A largely exposed surface of aromatic rings and small residues, bordered by charged side chains, poses a chemical problem: a binder must cover the nonpolar patches without stranding the polar groups among them. Such was the site on this target, a PadR N-terminal domain-containing transcription regulator from Streptosporangiaceae. All structures and binding effects described here were computed, and none was measured.

Target sequence: MSRGLRMTLATQAVLKVFLDDLSASRYGFDIAREAGLATGSLYPILARLEQAGWVESFWEDQESTELGRPRRRYYRLTEDGACQARSAIEAALRRTTPRSWFPARGSIG

Starting minibinder, 67 residues: PPPYPGMSLEEARRLIRRIIEESGDDFERAADEFERELRRRGVPLEGRMYFFDVLVEEHKRWLARRQ

A model of the two together, with the target as the first chain:
Amino acid sequence: MSRGLRMTLATQAVLKVFLDDLSASRYGFDIAREAGLATGSLYPILARLEQAGWVESFWEDQESTELGRPRRRYYRLTEDGACQARSAIEAALRRTTPRSWFPARGSIG
Amino acid sequence: PPPYPGMSLEEARRLIRRIIEESGDDFERAADEFERELRRRGVPLEGRMYFFDVLVEEHKRWLARRQ
Repeated sequence: MSRGLRMTLATQAVLKVFLDDLSASRYGFDIAREAGLATGSLYPILARLEQAGWVESFWEDQESTELGRPRRRYYRLTEDGACQARSAIEAALRRTTPRSWFPARGSIG
Repeated sequence: PPPYPGMSLEEARRLIRRIIEESGDDFERAADEFERELRRRGVPLEGRMYFFDVLVEEHKRWLARRQ
């Protein structure tokens, strides 16, 4: 694919959920809730992040009968993804953030 | 195996395969069509999340086989 990862507001919201705790693996239900996204919006973002190598995913090892509920799929940032996500969010904020978001008084955006 | 109203696991596998064949690399198109079908069938939210996780995994496998 020749297109890069797009940093829409929804994508930024998902990445911020992961960046809040890099050691946590997240269930999609919790990601959707924290990012404020419906499933049809969440899952294309997760797929693109995984295709880019920023996110990886895996099923629980336990079977549904042992758990008493459906098996969950968990998502987490890769090491590369954590680095790239921070850079991408910062760059996106510079493009769309009003002047009042910059801490330095001498900067004009 | 999780029993969800509106769609059996076998039905889900057939639907997912068809959607991936039609959409190719375009996961956004696949997700839009899949969401519409899940809602039409009355699949509740937790089931939709589960089947979307399956769709993500299957699309990832499909992409990998092409390499």

At the start, the binder's second helix (Phe27, Glu28, Ala31, Glu35) lay against the target's Thr39, Tyr43, Pro44, Ala47 and Arg48. Its third helix, including Met49, Tyr50, Asp53 and Glu57, reached across the target's Phe29, Tyr43, Trp59, Pro70 and Arg73. Each variant was made from, and compared with, the best design so far, called the parent.

## Variant 1: position 27

Proline in place of the binder's Phe27 was expected to reduce affinity. The phenyl ring had covered the target's Tyr43, Pro44 and Ala47, and the variant could not be placed reliably. Proline offers less nonpolar surface and lacks a backbone NH, so it may have cost both packing and helix stability.

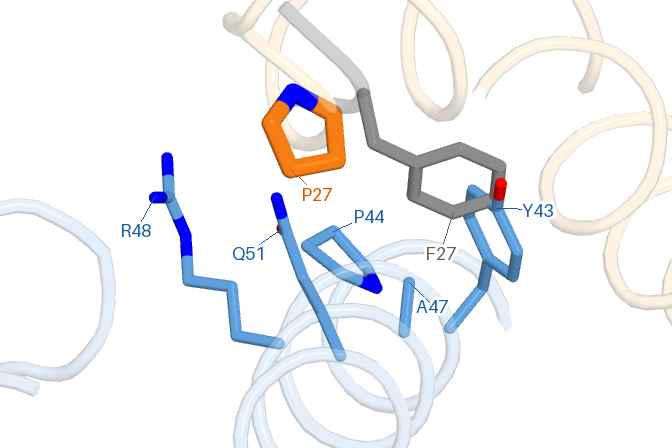
Proline in place of Phe27 near the target's Tyr43, Pro44 and Ala47, with the old side chain gray, the new one orange and target residues blue. These views use one predicted model apiece and draw its polar contacts as dashes; the text counts only contacts that most of the models share.

## Variant 2: positions 4, 31, 53 and 60

Phenylalanine in place of Tyr4, glutamate in place of Ala31, asparagine in place of Asp53 and arginine in place of Lys60 were together expected to reduce affinity sharply. No dependable complex emerged. The binder's Ala31 had sat against the target's Pro44, and its Asp53 had hydrogen-bonded to the target's Tyr43 and Tyr75. Crowding the first or neutralizing the second could have hurt, but neither was tested separately here.

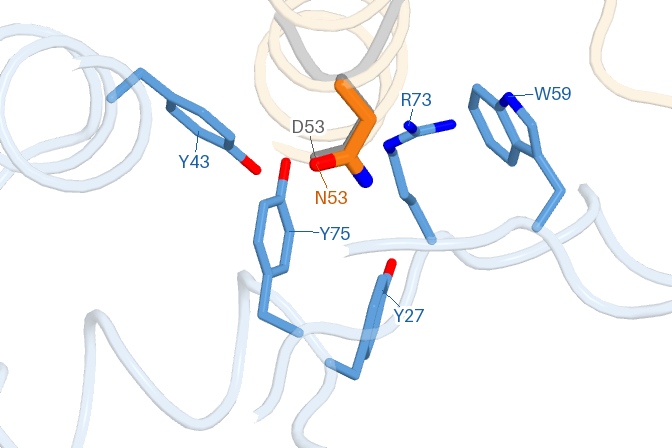
Asparagine in place of Asp53, laid onto the parent's pose, with the target's Tyr43, Trp59, Arg73 and Tyr75.

## Variant 3: positions 4, 48, 50 and 63

Affinity was expected to fall with serine in place of Tyr4, glutamine in place of Arg48, tryptophan in place of Tyr50 and asparagine in place of Leu63. The binding geometry became uncertain. Both binder tyrosines had rested on the target's Pro70, so that ring-on-proline packing may have suffered, though no single replacement could be blamed.

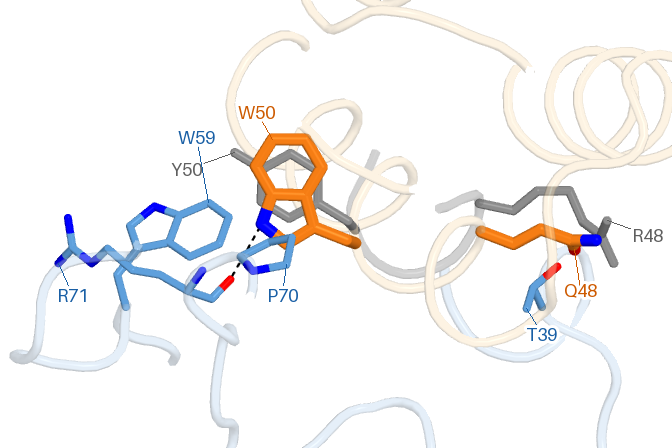
Tryptophan in place of Tyr50 and glutamine in place of Arg48, with the target's Thr39, Trp59 and Pro70.

## Variant 4: position 31

With tryptophan in place of the binder's Ala31, the prediction was for reduced affinity. Alanine's methyl group had touched the target's Pro44, whereas the variant found no convincing placement. The helices probably approached too closely here to admit an indole ring.

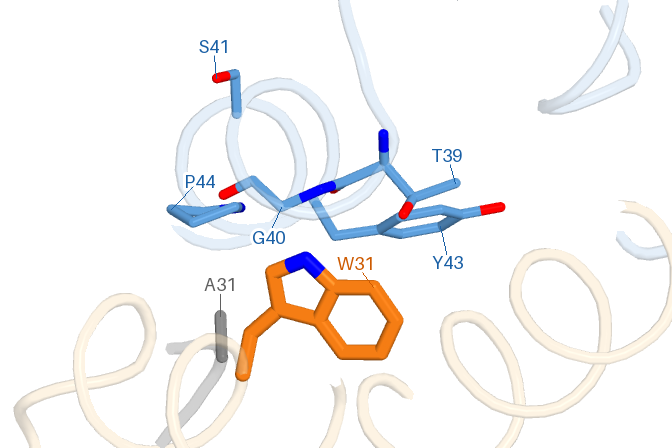
Tryptophan in place of Ala31, laid onto the parent's pose, beside the target's Gly40, Tyr43 and Pro44.

## Variant 5: positions 2 and 56

Asparagine in place of Pro2 and threonine in place of Val56 were expected to enhance affinity, and this variant became the parent. Binder position 2 made no lasting contact in either form, and Thr56 only grazed the target's Tyr43, where valine had packed. Meanwhile, the binder's Glu35 gained a hydrogen bond to the backbone of the target's Gly40, and the binder's Phe52 settled against that glycine. A subtle reseating may explain the gain, which could not be assigned to either replacement.

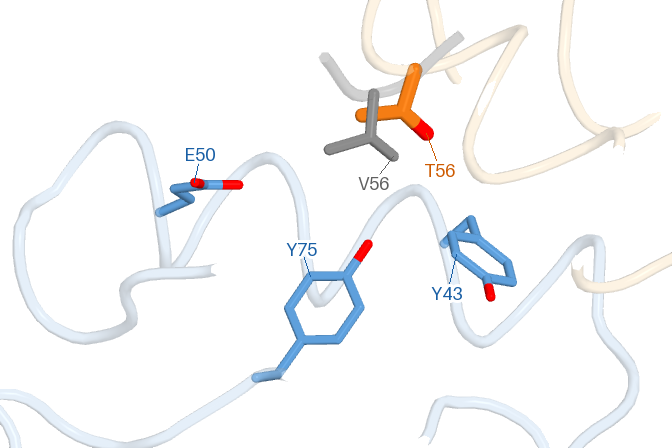
Threonine in place of Val56, with the target's Tyr43, Glu50 and Tyr75.

## Variant 6: position 46

Aspartate in place of the binder's Glu46 lowered the expected affinity. Glutamate had formed a salt bridge with the target's Arg72, while aspartate merely brushed the target's Tyr27. The charge was unchanged, but a side chain shorter by one methylene apparently could not deliver it.

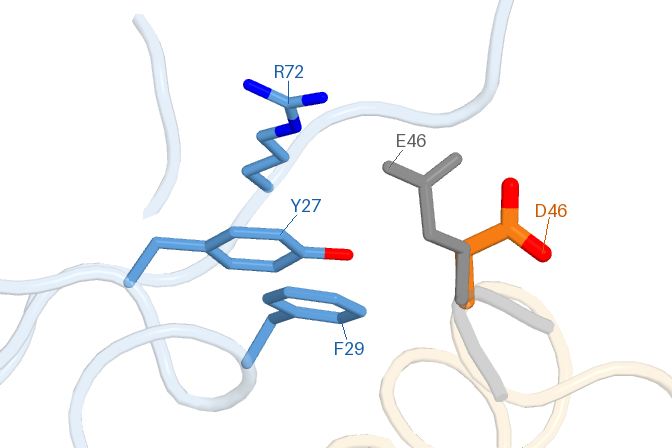
Aspartate in place of Glu46, with the target's Tyr27, Phe29 and Arg72.

## Variant 7: position 57

Leucine in place of the binder's Glu57 was expected to enhance affinity and was carried forward. Glutamate had hydrogen-bonded to the target's Trp59 and paired with its Arg73; leucine packed against both. The binder's Lys60 also no longer sat near that like-charged arginine. Nonpolar contact and less repulsion may have offset the lost polar bonds in this parent.

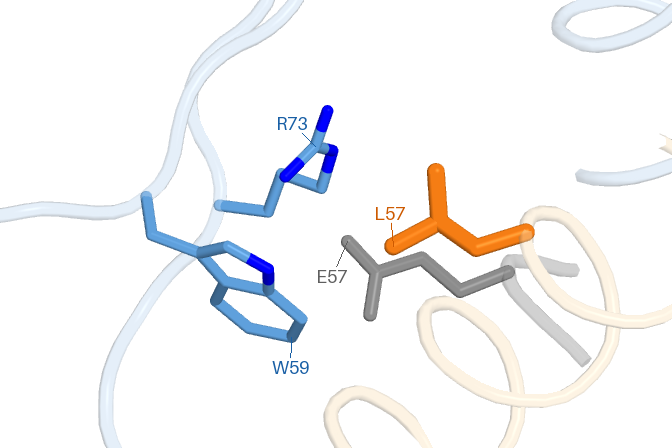
Leucine in place of Glu57, with the target's Trp59 and Arg73.

## Variant 8: positions 27, 35, 52 and 53

Lysine in place of Phe27, with tyrosine in place of each of Glu35, Phe52 and Asp53, was expected to reduce affinity. The binder moved to a different surface, its new tyrosines meeting target residues such as Gln12, Lys16 and Leu93. Losing a hydrophobic ring and the carboxylates that had bonded to the target's Thr39, Gly40, Tyr43 and Tyr75 probably left too little to hold the original site.

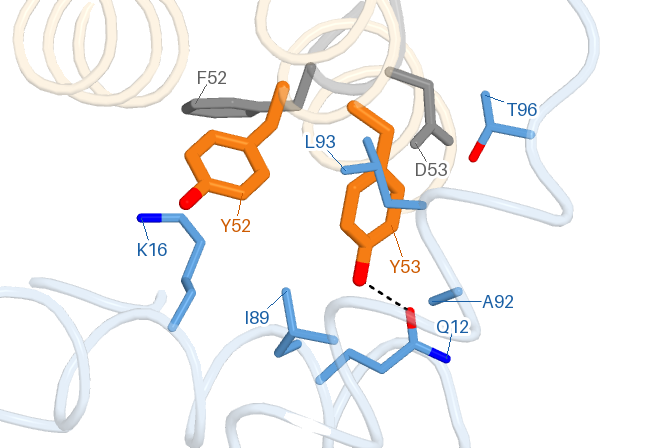
Tyrosines in place of Asp53 and Phe52, with the old binder laid onto the new pose, near the target's Gln12, Lys16 and Leu93.

## Variant 9: position 35

A large reduction in affinity was predicted for aspartate in place of the binder's Glu35. Glutamate had hydrogen-bonded to the target's Thr39 and Gly40 backbone, which aspartate scarcely reached. The binder's Asp53 also lost its bond to the target's Tyr43. In this parent, the shorter side chain seemed unable to span the gap without disturbing the interface.

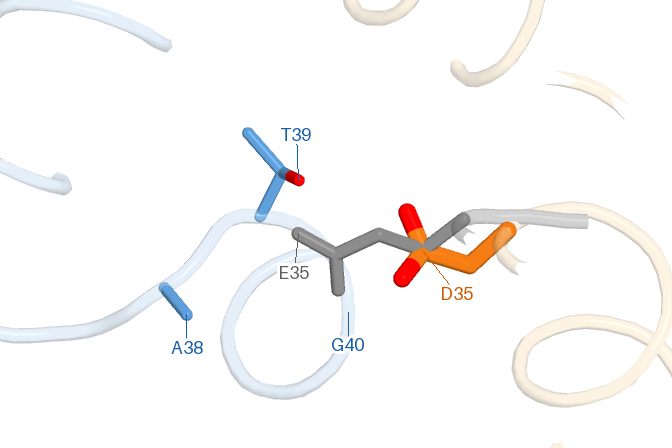
Aspartate in place of Glu35, with the target's Ala38, Thr39 and Gly40.

## Variant 10: position 31

Asparagine in place of the binder's Ala31 was expected to reduce affinity greatly. Alanine had fitted against the target's Gly40 and Pro44, and the variant's position could not be established. As with tryptophan, crowding was plausible, perhaps compounded by burying an amide without partners.

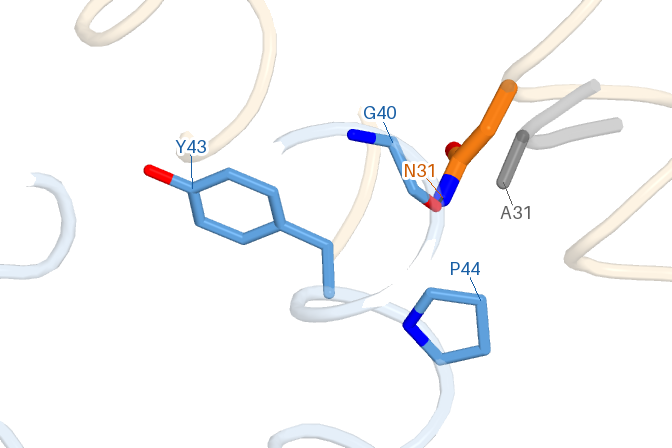
Asparagine in place of Ala31, with the target's Gly40, Tyr43 and Pro44.

## Variant 11: position 49

Threonine in place of the binder's Met49 was expected to enhance affinity greatly, making this the new parent. Methionine had stretched across the target's Gly28, Phe29, Thr39 and Tyr43. Threonine kept the Gly28 and Phe29 packing, and its backbone hydrogen-bonded to Tyr43, while the binder's Glu46 came to rest on the target's Phe29. The compact side chain may have let the third helix sit more snugly.

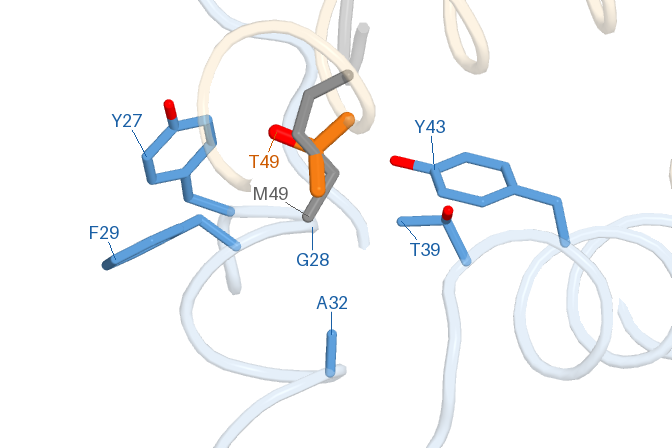
Threonine in place of Met49, with the target's Gly28, Phe29, Thr39 and Tyr43.

## Variant 12: position 35

Aspartate in place of the binder's Glu35, tried on the new parent, left the expected affinity about the same and was not retained. This time aspartate preserved the hydrogen bonds to the target's Thr39 and Gly40. The only difference from variant 9 was the binder's Thr49, which suggested that removing methionine had brought these partners within reach.

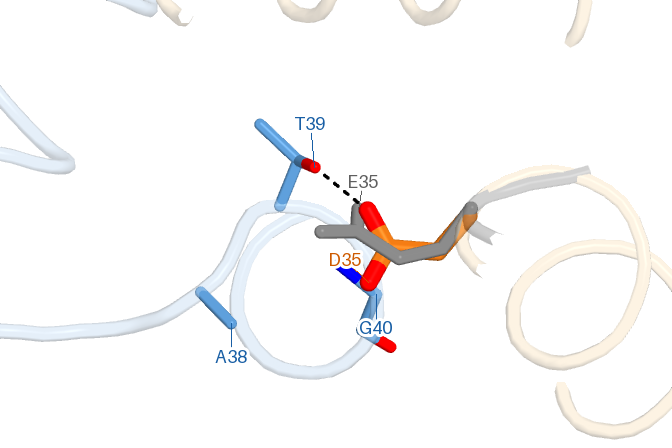
Aspartate in place of Glu35, beside the target's Thr39 and Gly40.

## Variant 13: position 27

Tyrosine in place of the binder's Phe27 made little difference to predicted affinity, and the parent stood. The ring still covered the target's Pro44 and Ala47; it left the target's Tyr43, which the binder's Thr49 now touched. The aromatic face seemed to be what mattered, with the hydroxyl adding nothing evident.

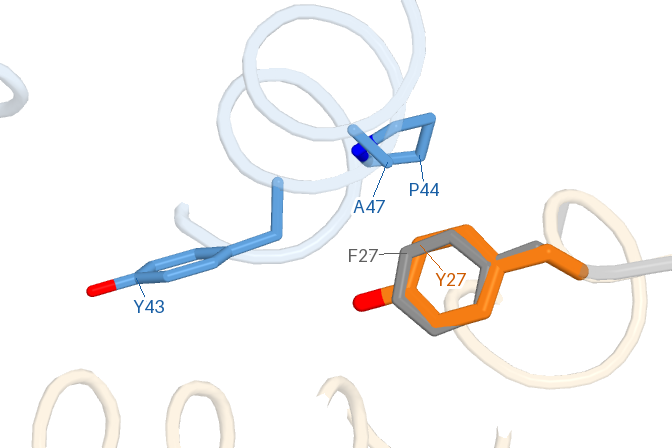
Tyrosine in place of Phe27, with the target's Tyr43, Pro44 and Ala47.

## Variant 14: positions 35 and 54

Together, glutamine in place of Glu35 and tryptophan in place of Val54 were expected to reduce affinity steeply. No trustworthy arrangement was found. A neutral amide may have been a poorer partner for the target's Thr39 and Gly40, or the indole may have crowded the target's Trp59, which valine had only skimmed.

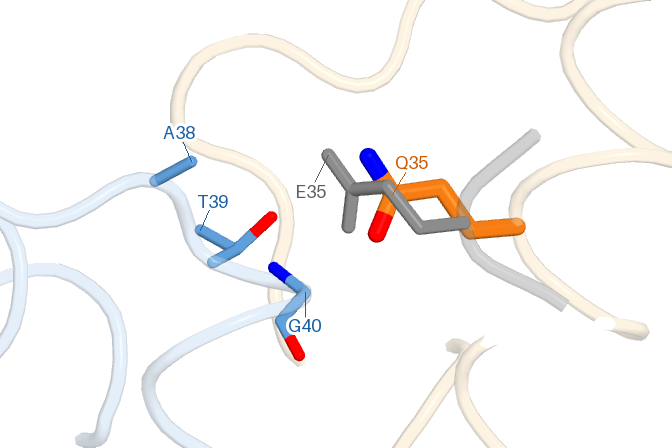
Glutamine in place of Glu35, with the target's Ala38, Thr39 and Gly40.

## Variant 15: position 50

For leucine in place of the binder's Tyr50, expected affinity dropped markedly. Tyrosine had packed on the target's Trp59 and Pro70; leucine held no stable contact, and the binder shifted. Hydrophobicity alone was apparently insufficient where a flat ring of the right size had fitted.

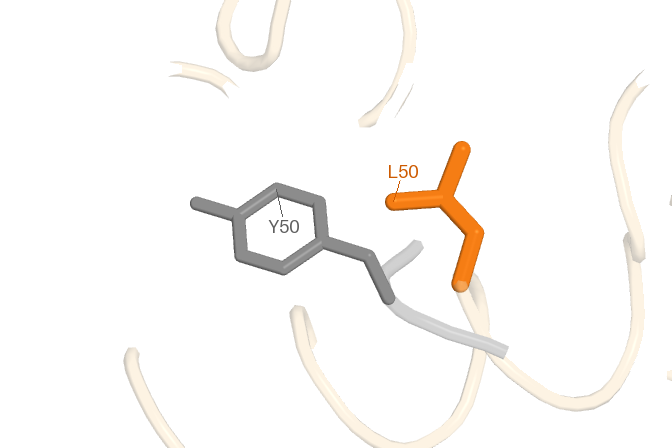
Leucine in place of Tyr50, with the old binder laid onto the new pose and no target residue near enough to draw.

## Variant 16: positions 27, 28, 46 and 50

Leucine in place of Phe27, tyrosine in place of Glu28, alanine in place of Glu46 and arginine in place of Tyr50 were expected to reduce affinity severely. The modelled placement was unreliable. The binder had given up its established aromatic contacts at positions 27 and 50 and its salt bridges to the target's Arg48 and Arg72, any of which might have contributed.

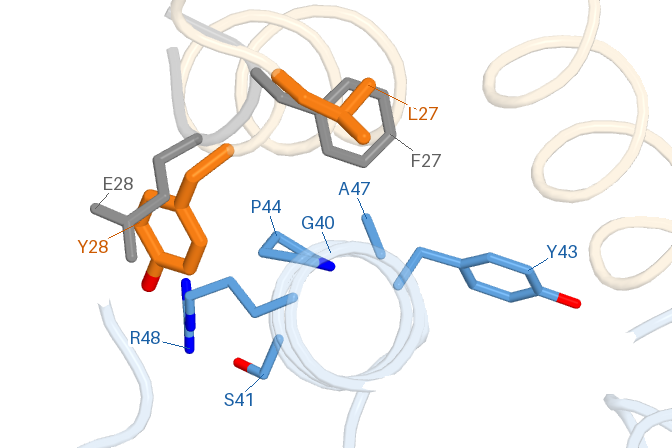
Tyrosine in place of Glu28 and leucine in place of Phe27, laid onto the parent's pose, near the target's Pro44, Ala47 and Arg48.

## Variant 17: positions 3, 4, 35 and 57

Asparagine in place of Pro3, phenylalanine in place of Tyr4, aspartate in place of Glu35 and glutamate in place of Leu57 were expected to enhance affinity, and all were kept. On the binder, Asn3 let go of the target's Pro70 while Phe4 stayed on it. Asp35 kept its hydrogen bonds and added packing on the target's Thr39, and Glu57 regained its bond to the target's Trp59. However, the binder's Glu46 lost its salt bridge to the target's Arg72. These mixed changes did not clearly explain the gain.

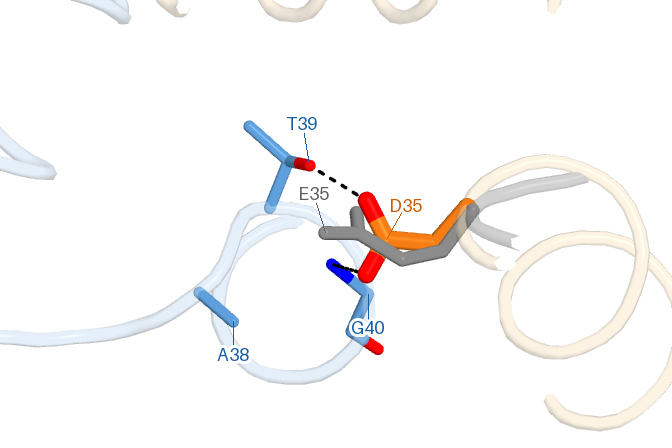
Aspartate in place of Glu35, near the target's Ala38, Thr39 and Gly40.

## The resulting design

Variant 17 was the best overall, with a confidently modelled interface and predicted affinity far above the start. It carried Asn2, Asn3, Phe4, Asp35, Thr49 and Thr56, with position 57 back at glutamate.

Final sequence: PNNFPGMSLEEARRLIRRIIEESGDDFERAADEFDRELRRRGVPLEGRTYFFDVLTEEHKRWLARRQ

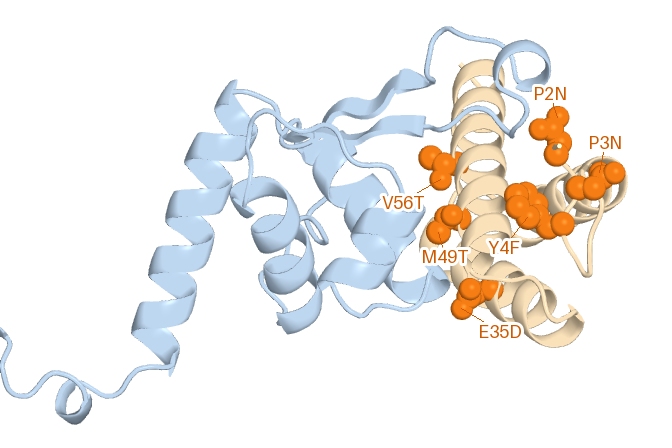
The final complex, with the target pale blue, the binder pale orange and side chains that differ from the start as orange spheres.

The predictions favored aromatic rings over the target's nonpolar patches: phenylalanine or tyrosine at binder position 27 for the target's Pro44 and Ala47, and tyrosine at 50 for its Trp59 and Pro70. Where the chains came close, they favored compact residues: alanine at binder position 31, facing the target's Pro44, and threonine at 49, facing its Gly28 and Phe29.

Carboxylates supplied the main polar links. Binder position 35 met the target's Thr39 and Gly40, with aspartate tolerated only once Thr49 was present. The binder's Asp53 bonded to the target's Tyr43 and Tyr75, although it was never replaced alone. Glutamate was preferred to aspartate at binder position 46, while 57 accepted leucine or glutamate against the target's Trp59. The predictions argued against enlarging the binder's Ala31, removing its ring at 27 or 50, or shortening an acidic side chain whose partner would then lie out of reach.